Replacements in a nanobody against a Cocleimonas copper(I)-binding protein

We start with a nanobody of 122 residues that has no settled place on its target, a copper(I)-binding protein from Cocleimonas. Every structure and every effect we discuss is computed, and none is confirmed by experiment.

The target has this sequence: MNKNTRMIDAIKRLFWLFVFVSCTVNVMADNSSTISTQQLRVILPPPVATSAAAYGVIENTGNVQDTLINISSDAGMIMLHKSEIIDGMAKMNHVEDYVFEPGAQLILKPMSYHLMFMNINHDVIKQDGEVLVTLEFEKAGKLKINVPVSAE

The starting binder has this one: QVQLVESGGGSVQPGESLRLSCQASGRTFSIDMYAWYRQAPGKQRELVARIGKRGRTSYGDSAWGRFTISRDNTRNTVYLQMTSLNVEDTAVYYCNGMDFGGSEFFGYSQYWGRGTQVTVSS

Predicted complex (target, then binder):
């Protein structure tokens, strides 16, 4: 074997070890691993607004069904809502409990499911601010998430 | 377009119970959530309890374990059963109704009753 072949084999062994270590790290989940969130953000409301919305994705990444049963925040009263068009009119409805089957995603977006803040605190919901949101699940318990404010 | 009228307030001694009622009238079908709030002298108005269309309840920290919110849809009435009252429960209690609709910035309406006084003193 020449020097180049031995060096290539050593690099392949180091790459294989790095890949194996990366895979084992990715398998290690924390105590909140059954529920994950992606791209959560509070949309900066107009200065005179009394409500605001948050969008993003909430996912059950676990193998056990769970239910979102309560939401709270330091920025105002917060609830899960669903917007619908009924007879040409927009109507928002409060969703009391939301069941997450294993692997299910709840996509929060305009004119659909969203987190609605009411009686908002504009000292918290401000440009470049963060909002503390607590999601309470029957099984996963309380998850505290710092949610950035976005102009979007 | 929705009116809320509270009743059942009054003066009681510490440890006693009191039941508040809130009669709703008008377009009550549009109300998605009812709540009780209270405001003690010199304090901010705070949530006591709320109840949704499907009967899901939640409670503020001060009410936990002592108060029960309920509703009677046939009478359009919302109740707050208060037990183990103490002097810190002295406040004006307000009935609130919420109607969700419209945009994410202006998509709700609130309706308030005039309030009913609860006084707890020895």
């Amino acid at each position: 074997m020449n020097k180049n072949t031995r060096m290539i084999d050593a690099i392949k062994r180091l790459f294989w070890l790095f890949v194996f270590v990366s895979c084992t790290v990715n398998v290690m989940a924390d105590n909140s691993s059954t529920i994950s969130t992606q791209q959560l953000r509070v949309i900066l409301p107009p200065p005179v607004a009394t409500s605001a919305a948050a969008y993003g994705v909430i996912e059950n990444t676990g193998n056990v069904q769970d239910t979102l049963i309560n939401i709270s925040s330091d920025a105002g009263m917060i609830m899960l809502h669903k917007s619908e068009i009924i007879d040409g009119m927009a109507k928002m409805n409060h969703v009391e409990d939301y069941v997450f089957e294993p692997g299910a995603q709840l996509i929060l977006k305009p004119m659909s499911y969203h987190l609605m803040f009411m009686n908002i605190n504009h000292d918290v919901i401000k440009q470049d601010g963060e909002v503390l949101v607590t999601l309470e699940f029957e099984k996963a318990g309380k998850l505290k998430i710092n949610v950035p404010v976005s102009a979007e | 377009q929705v009116q809320l009228v509270e009743s059942g307030g009054g003066s009681v001694q510490p440890g006693e119970s009191l039941r508040l009622s809130c009669q709703a009238s008008g377009r009550t079908f549009s109300i998605d959530m009812y709540a009780w709030y209270r405001q003690a002298p010199g304090k901010q108005r705070e949530l006591v309890a709320r109840i949704g269309k499907r009967g899901r309840t939640s409670y503020g920290d001060s009410a936990w374990g002592r108060f029960t919110i309920s509703r009677d849809n046939t009478r359009n009435t919302v109740y707050l059963q208060m037990t183990s009252l103490n002097v810190e429960d002295t406040a004006v209690y307000y009935c609130n109704g919420m109607d969700f609709g419209g945009s994410e910035f202006f998509g709700y309406s609130q309706y308030w009753g005039r309030g009913t006084q609860v006084t707890v003193s020895s």

Each variant is made from the running best and compared with it. The replacements fall in the binder's three recognition loops, CDR1, CDR2 and CDR3.

Consider R50F, in CDR2. Relative to the starting design, the predicted affinity is lowered. A flexible, positively charged side chain gives way to an aromatic ring, but neither design is placed reliably on the target, so contacts cannot tell us why. We keep Arg50.

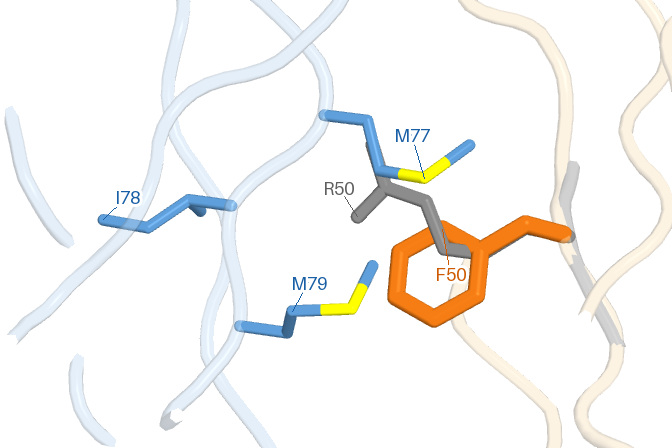
R50F, with the old binder laid onto the new pose, the old side chain in gray, the new one in orange and target Met77, Ile78 and Met79 in blue. Dashes in these pictures mark polar contacts in a single prediction; only those that persist from model to model count as bonds in the text.

The E104N variant shows poorer predicted binding. This replacement shortens a CDR3 side chain and removes its negative charge. The pose is again uncertain before and after, so we keep Glu104 without a structural explanation.

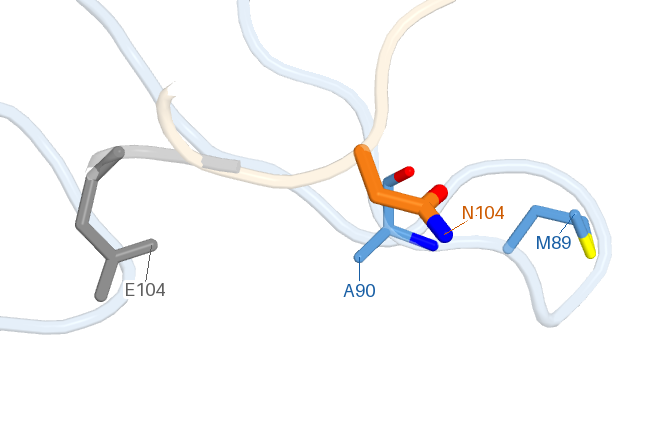
E104N near target Met89 and Ala90, with the old binder laid onto the new pose.

When we assess M33L/G52T, the variant is predicted to bind far more strongly than the running best. We now have a credible pose. In CDR1, Leu33 rests against target Met77 and Met79, a natural match of nonpolar side chains. In CDR2, Thr52 lies against target Glu96 and hydrogen bonds to it, where glycine had no side chain to offer. The replacements arrive together, so we cannot divide the credit. Both are carried forward.

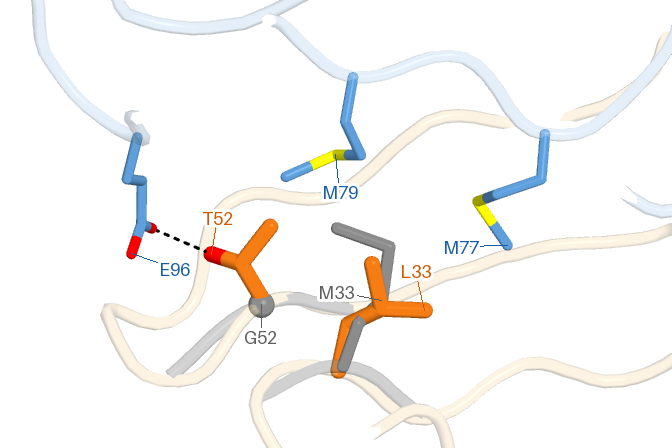
M33L/G52T with target Met77, Met79 and Glu96, the old binder laid onto the new pose.

Note that T57A is expected to leave the strength of the complex about unchanged. Thr57, in CDR2, hydrogen bonds through its backbone to target Asn70, while alanine makes no lasting contact. Binder Arg56 gains a salt bridge to target Glu96, which may offset this loss and some lost packing elsewhere. Thr57 stays.

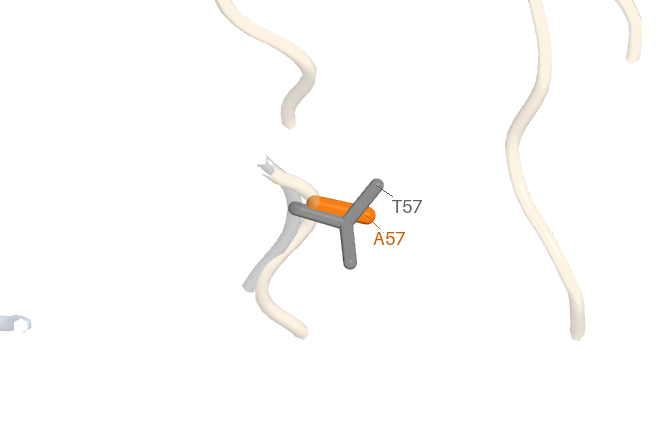
T57A, with the old binder laid onto the new pose and no target residue near enough to draw.

Consider R56K/M98Q. The predicted affinity falls far below that of the running best, and the pose becomes uncertain. Arg56, in CDR2, had lain against target Ile69 and Asn70, bonded to the Ile69 backbone and formed a salt bridge with target Asp97. Met98, in CDR3, had nestled against target Met77 and Met118. Lysine lacks arginine's broad hydrogen-bonding head, and glutamine brings a polar amide to a greasy patch. Either could be responsible, and we keep neither.

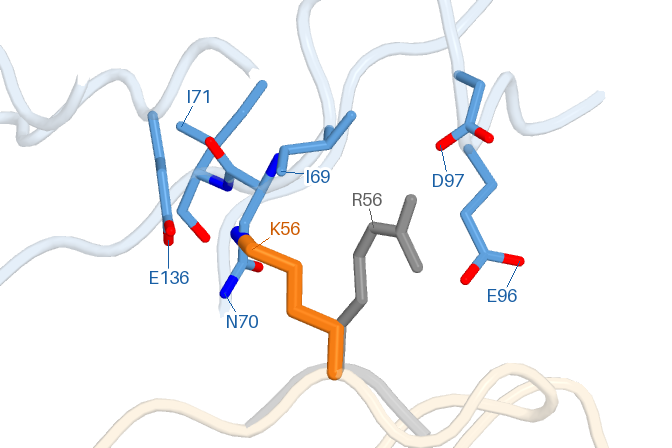
R56K, with the variant laid onto the earlier pose beside target Ile69, Asn70, Ile71, Glu96, Asp97 and Glu136.

The Q110N variant shows better predicted binding. This CDR3 amide hydrogen bonds to target Asn119 both before and after being shortened by one carbon. Elsewhere some packing is lost, but binder Asn96 gains a hydrogen bond to target Asn119, and binder Ser58 gains one to target Asn70. Perhaps the shorter side chain lets the binder settle more comfortably. Asn110 joins the running best.

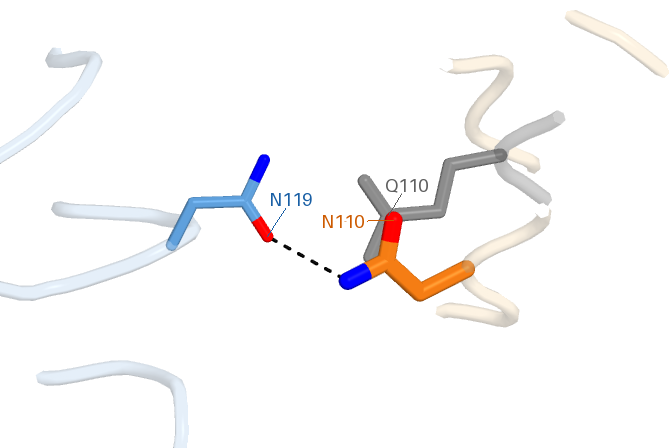
Q110N beside target Asn119.

Assessed for binding, S58D/S103Q is predicted to hold the target less strongly than the running best. In CDR2, Asp58 retains the hydrogen bond to target Asn70. In CDR3, residue 103 trades a glancing contact with target Met92 for one with Ala90, and its neighbor Glu104 loses a hydrogen bond to the backbone of target Met111. The cost could lie in the added charge or in a disturbed CDR3. Both serines stay.

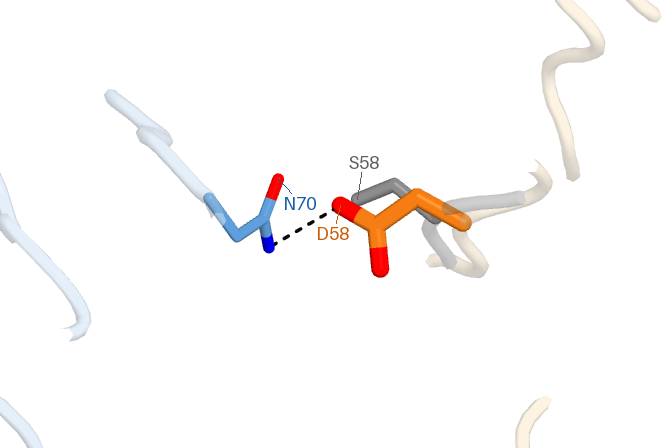
S58D beside target Asn70.

Note that N110P is expected to leave the complex about as strong as before. Proline gives up the hydrogen bond to target Asn119, and two bonds elsewhere also go, while binder Phe105 gains packing against target Ile43, Pro45 and Pro46. So the bond from position 110 seems dispensable, and being more compact than glutamine may matter more. We continue with Asn110.

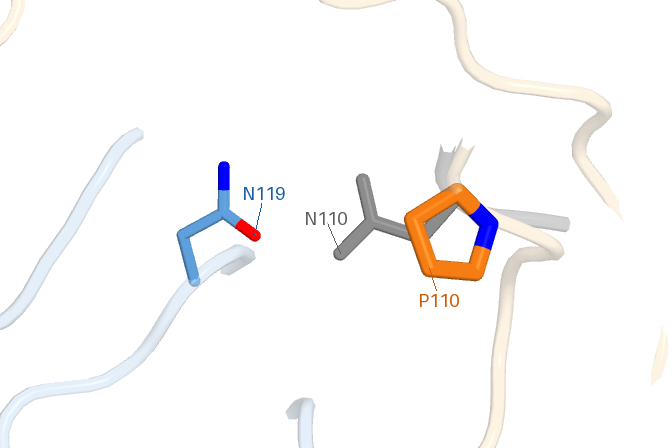
N110P beside target Asn119.

Consider S58G. Against the running best, the modelled affinity is lowered. Without serine's hydroxyl, the residue only brushes target Asn70, and binder Arg50 loses its hydrogen bond to the backbone of target Ile78. Glycine may loosen this stretch of CDR2 as well as removing a bond. Ser58 is retained.

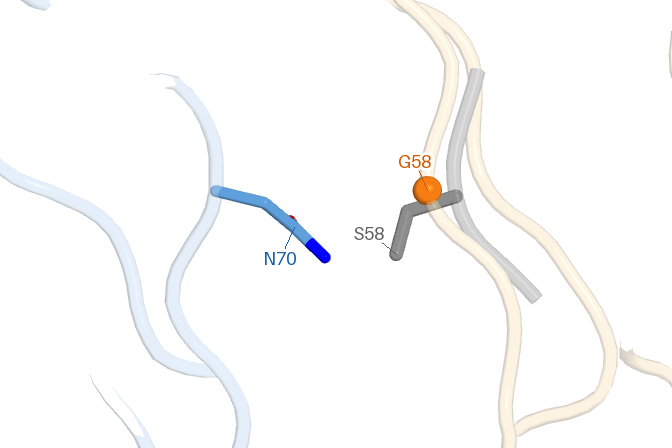
S58G beside target Asn70.

The G102N variant shows essentially unchanged predicted binding. Gly102, in CDR3, only grazes target Ala90, Lys91 and Met92, whereas asparagine sits against Ala90. The cost of partly burying a polar amide may cancel the benefit of that packing. The replacement is not carried forward.

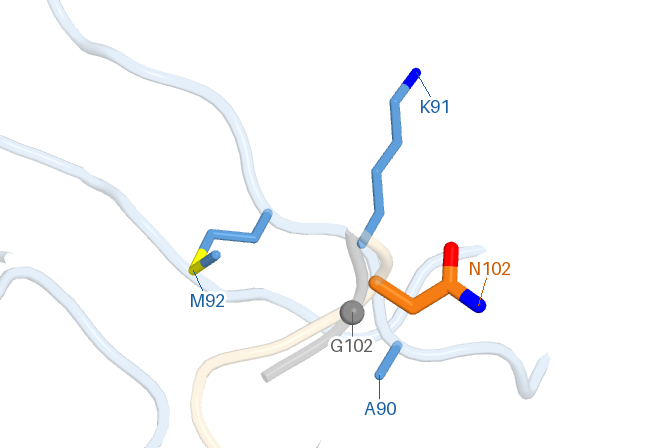
G102N with target Ala90, Lys91 and Met92.

When we assess L33M, which restores the starting residue in CDR1, the variant is predicted to bind less strongly than the running best. Methionine touches the same target Met77 and Met79, but the CDR2 contacts rearrange. Although some are gained, binder Arg50 lets go of target Ile78 and Met79, and binder Ser58 loses its bond to target Asn70. This isolates a benefit of leucine, whose shorter, branched shape probably suits its neighbors better. Leu33 stays.

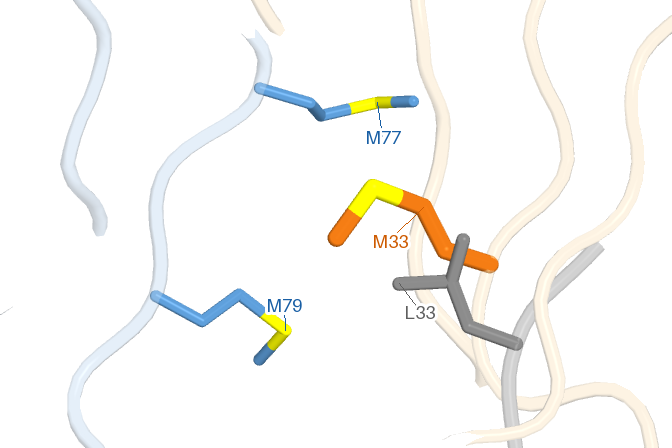
L33M with target Met77 and Met79.

Note that Y108H is expected to make little difference to the strength of the complex. Tyr108, in CDR3, hydrogen bonds to target Thr50 and lies against target Ser51 and Met118. Histidine packs against all three and directs its hydrogen bonds to target Asn119. One flat ring with polar atoms appears able to stand in for another. We keep the tyrosine.

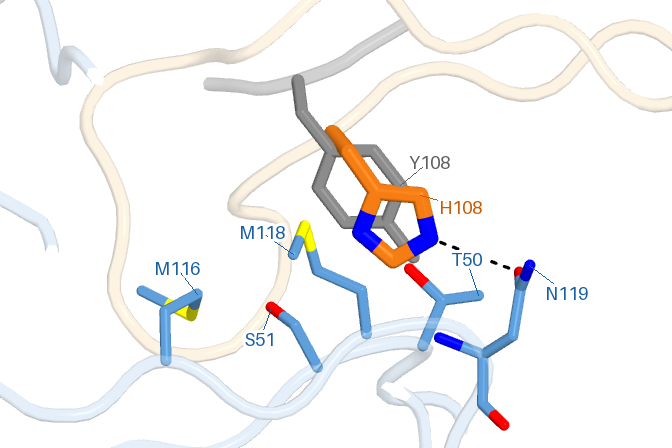
Y108H with target Thr50, Ser51, Met116, Met118 and Asn119.

Consider R56H. Compared with the running best, the computed affinity is lowered. Histidine hydrogen bonds to target Glu96 and Asp97, but arginine's salt bridge to Asp97 and its bond to the backbone of target Ile69 are gone. A shorter, mostly neutral side chain is plausibly a poorer partner for this acidic patch. Arg56 remains.

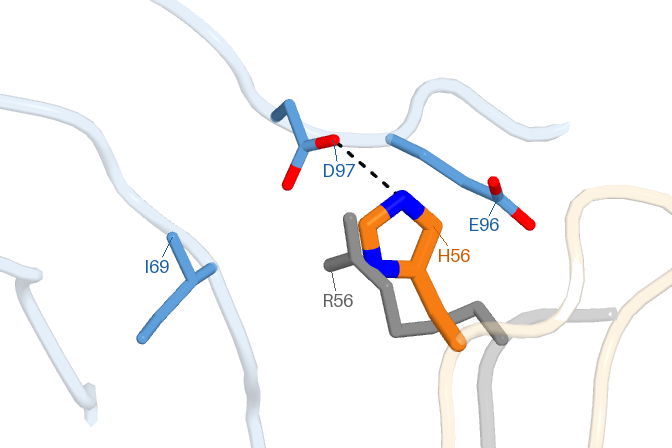
R56H with target Ile69, Glu96 and Asp97.

The R54E/Y108M variant shows poorer predicted binding. In CDR2, Arg54 had leaned on target Glu96, and the glutamate instead hydrogen bonds to target His94. Binder Met108 keeps contact with target Met118 but loses the tyrosine's hold on Thr50 and Ser51. A negative charge near acidic residues could hurt, and so could losing the ring. We cannot separate the two, and neither is kept.

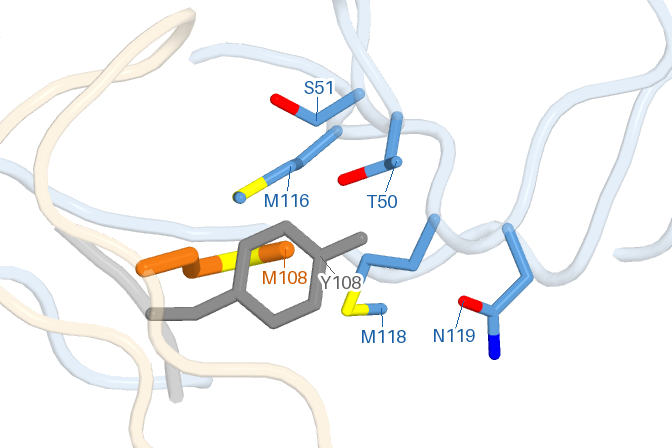
Y108M with target Thr50, Ser51, Met116, Met118 and Asn119.

Assessed for binding, N96S is predicted to be weaker than the running best. The binder's Asn96, at the base of CDR3, hydrogen bonds to target Asn119, and serine seems too short to do so. Trp112, in the binder's framework, also loses its packing against Asn119. New contacts from binder Phe106 to target Ala49 and Ser51 apparently do not compensate. We keep Asn96.

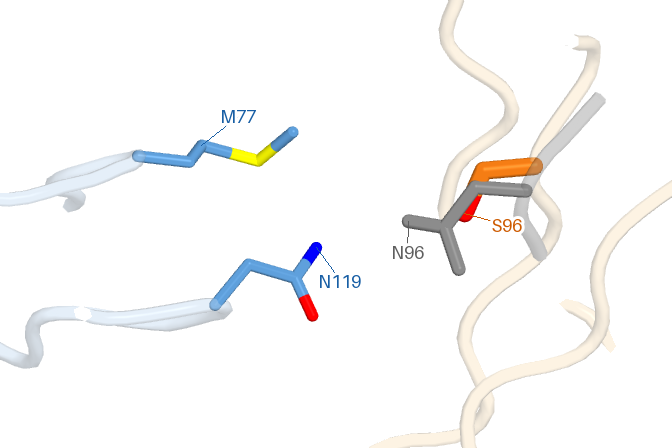
N96S with target Met77 and Asn119.

Note that Y108T is expected to weaken the complex. Threonine still touches target Met118 but loses Thr50 and Ser51. The binder shifts on the target, and its Arg50 and Ser58 lose hydrogen bonds over in CDR2. Together with the histidine and methionine variants, this suggests that position 108 needs a polar ring broad enough to span several target residues. Tyr108 stays.

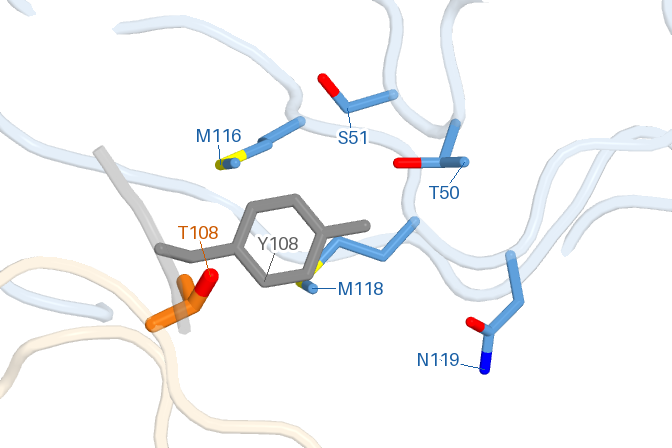
Y108T with target Thr50, Ser51, Met116, Met118 and Asn119.

Consider G102A. Relative to the running best, the predicted affinity is raised. The new methyl group rests on target Ala90, which glycine only skimmed. Binder Asp32 and Asp99 both gain salt bridges to target Lys91, and binder Phe100 gains packing against target Met92. Asparagine also reached Ala90 without a net benefit, so that contact alone is unlikely to be the explanation. Alanine may steady the loop without the burden of a larger, polar group. Ala102 is carried forward.

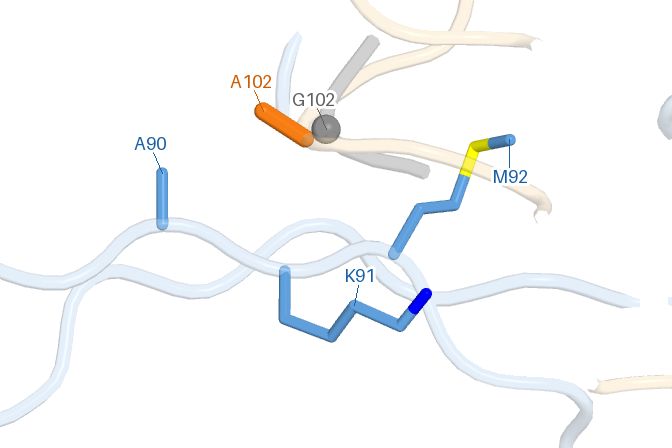
G102A with target Ala90, Lys91 and Met92.

The S30H variant shows about the same predicted binding as the running best. Ser30, in CDR1, has no consistent partner, and histidine only just reaches target Lys91, suggesting a position at the rim of the interface. Binder Thr52 loses its hydrogen bond to target Glu96 at no evident cost. We keep Ser30.

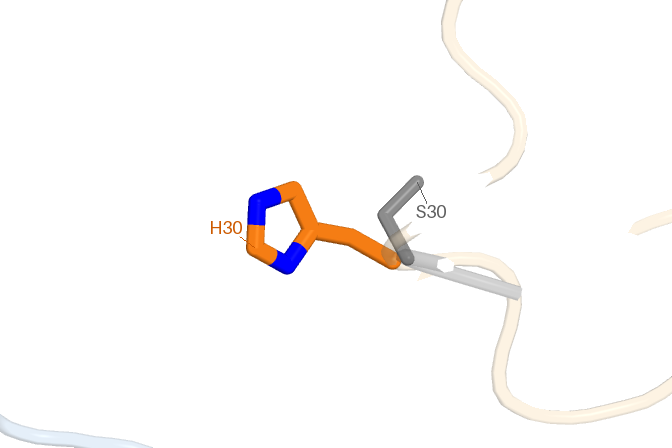
S30H, with no target residue near enough to draw.

The best design overall is therefore M33L/G52T/G102A/Q110N. Its interface is modelled with confidence, and it is predicted to bind far better than the starting design.

Here is its sequence: QVQLVESGGGSVQPGESLRLSCQASGRTFSIDLYAWYRQAPGKQRELVARITKRGRTSYGDSAWGRFTISRDNTRNTVYLQMTSLNVEDTAVYYCNGMDFGASEFFGYSNYWGRGTQVTVSS

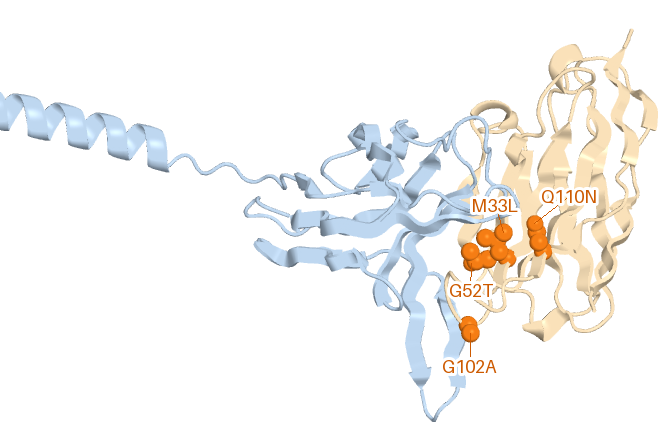
The whole final complex, with the target in pale blue, the binder in pale orange and the side chains that differ from the start as orange spheres.

So what does this target want from a binder? The predictions favor nonpolar cover for its methionines. Binder Leu33 and Met98 cover target Met77, Met79 and Met118 between them, with leucine preferred to methionine at 33, while binder Phe100 reaches target Met92. They also favor a small alanine at binder position 102, against target Ala90, and a polar ring, tyrosine or histidine, at 108.

Around that core, they favor polar side chains of the right reach. Binder Arg56 pairs with target Asp97, binder Asp32 and Asp99 pair with target Lys91, and binder Asn96 bonds to target Asn119, with a compact residue at 110 nearby. In the final model, binder Arg50 bonds to target Asn70 and the Ile78 backbone, and binder Glu104 to target Tyr55, Ser83 and the Met111 backbone. Binder Thr52 meets target Glu96, though its own contribution is never isolated.

The predictions tolerate the replacements tried at binder positions 30 and 57. They argue against phenylalanine at 50, histidine at 56, and trimming the side chains at 58, 96, 104 or 108. They also disfavor the pairs S58D/S103Q, R54E/Y108M and, most strongly, R56K/M98Q, which alters a charged anchor and the nonpolar core at once.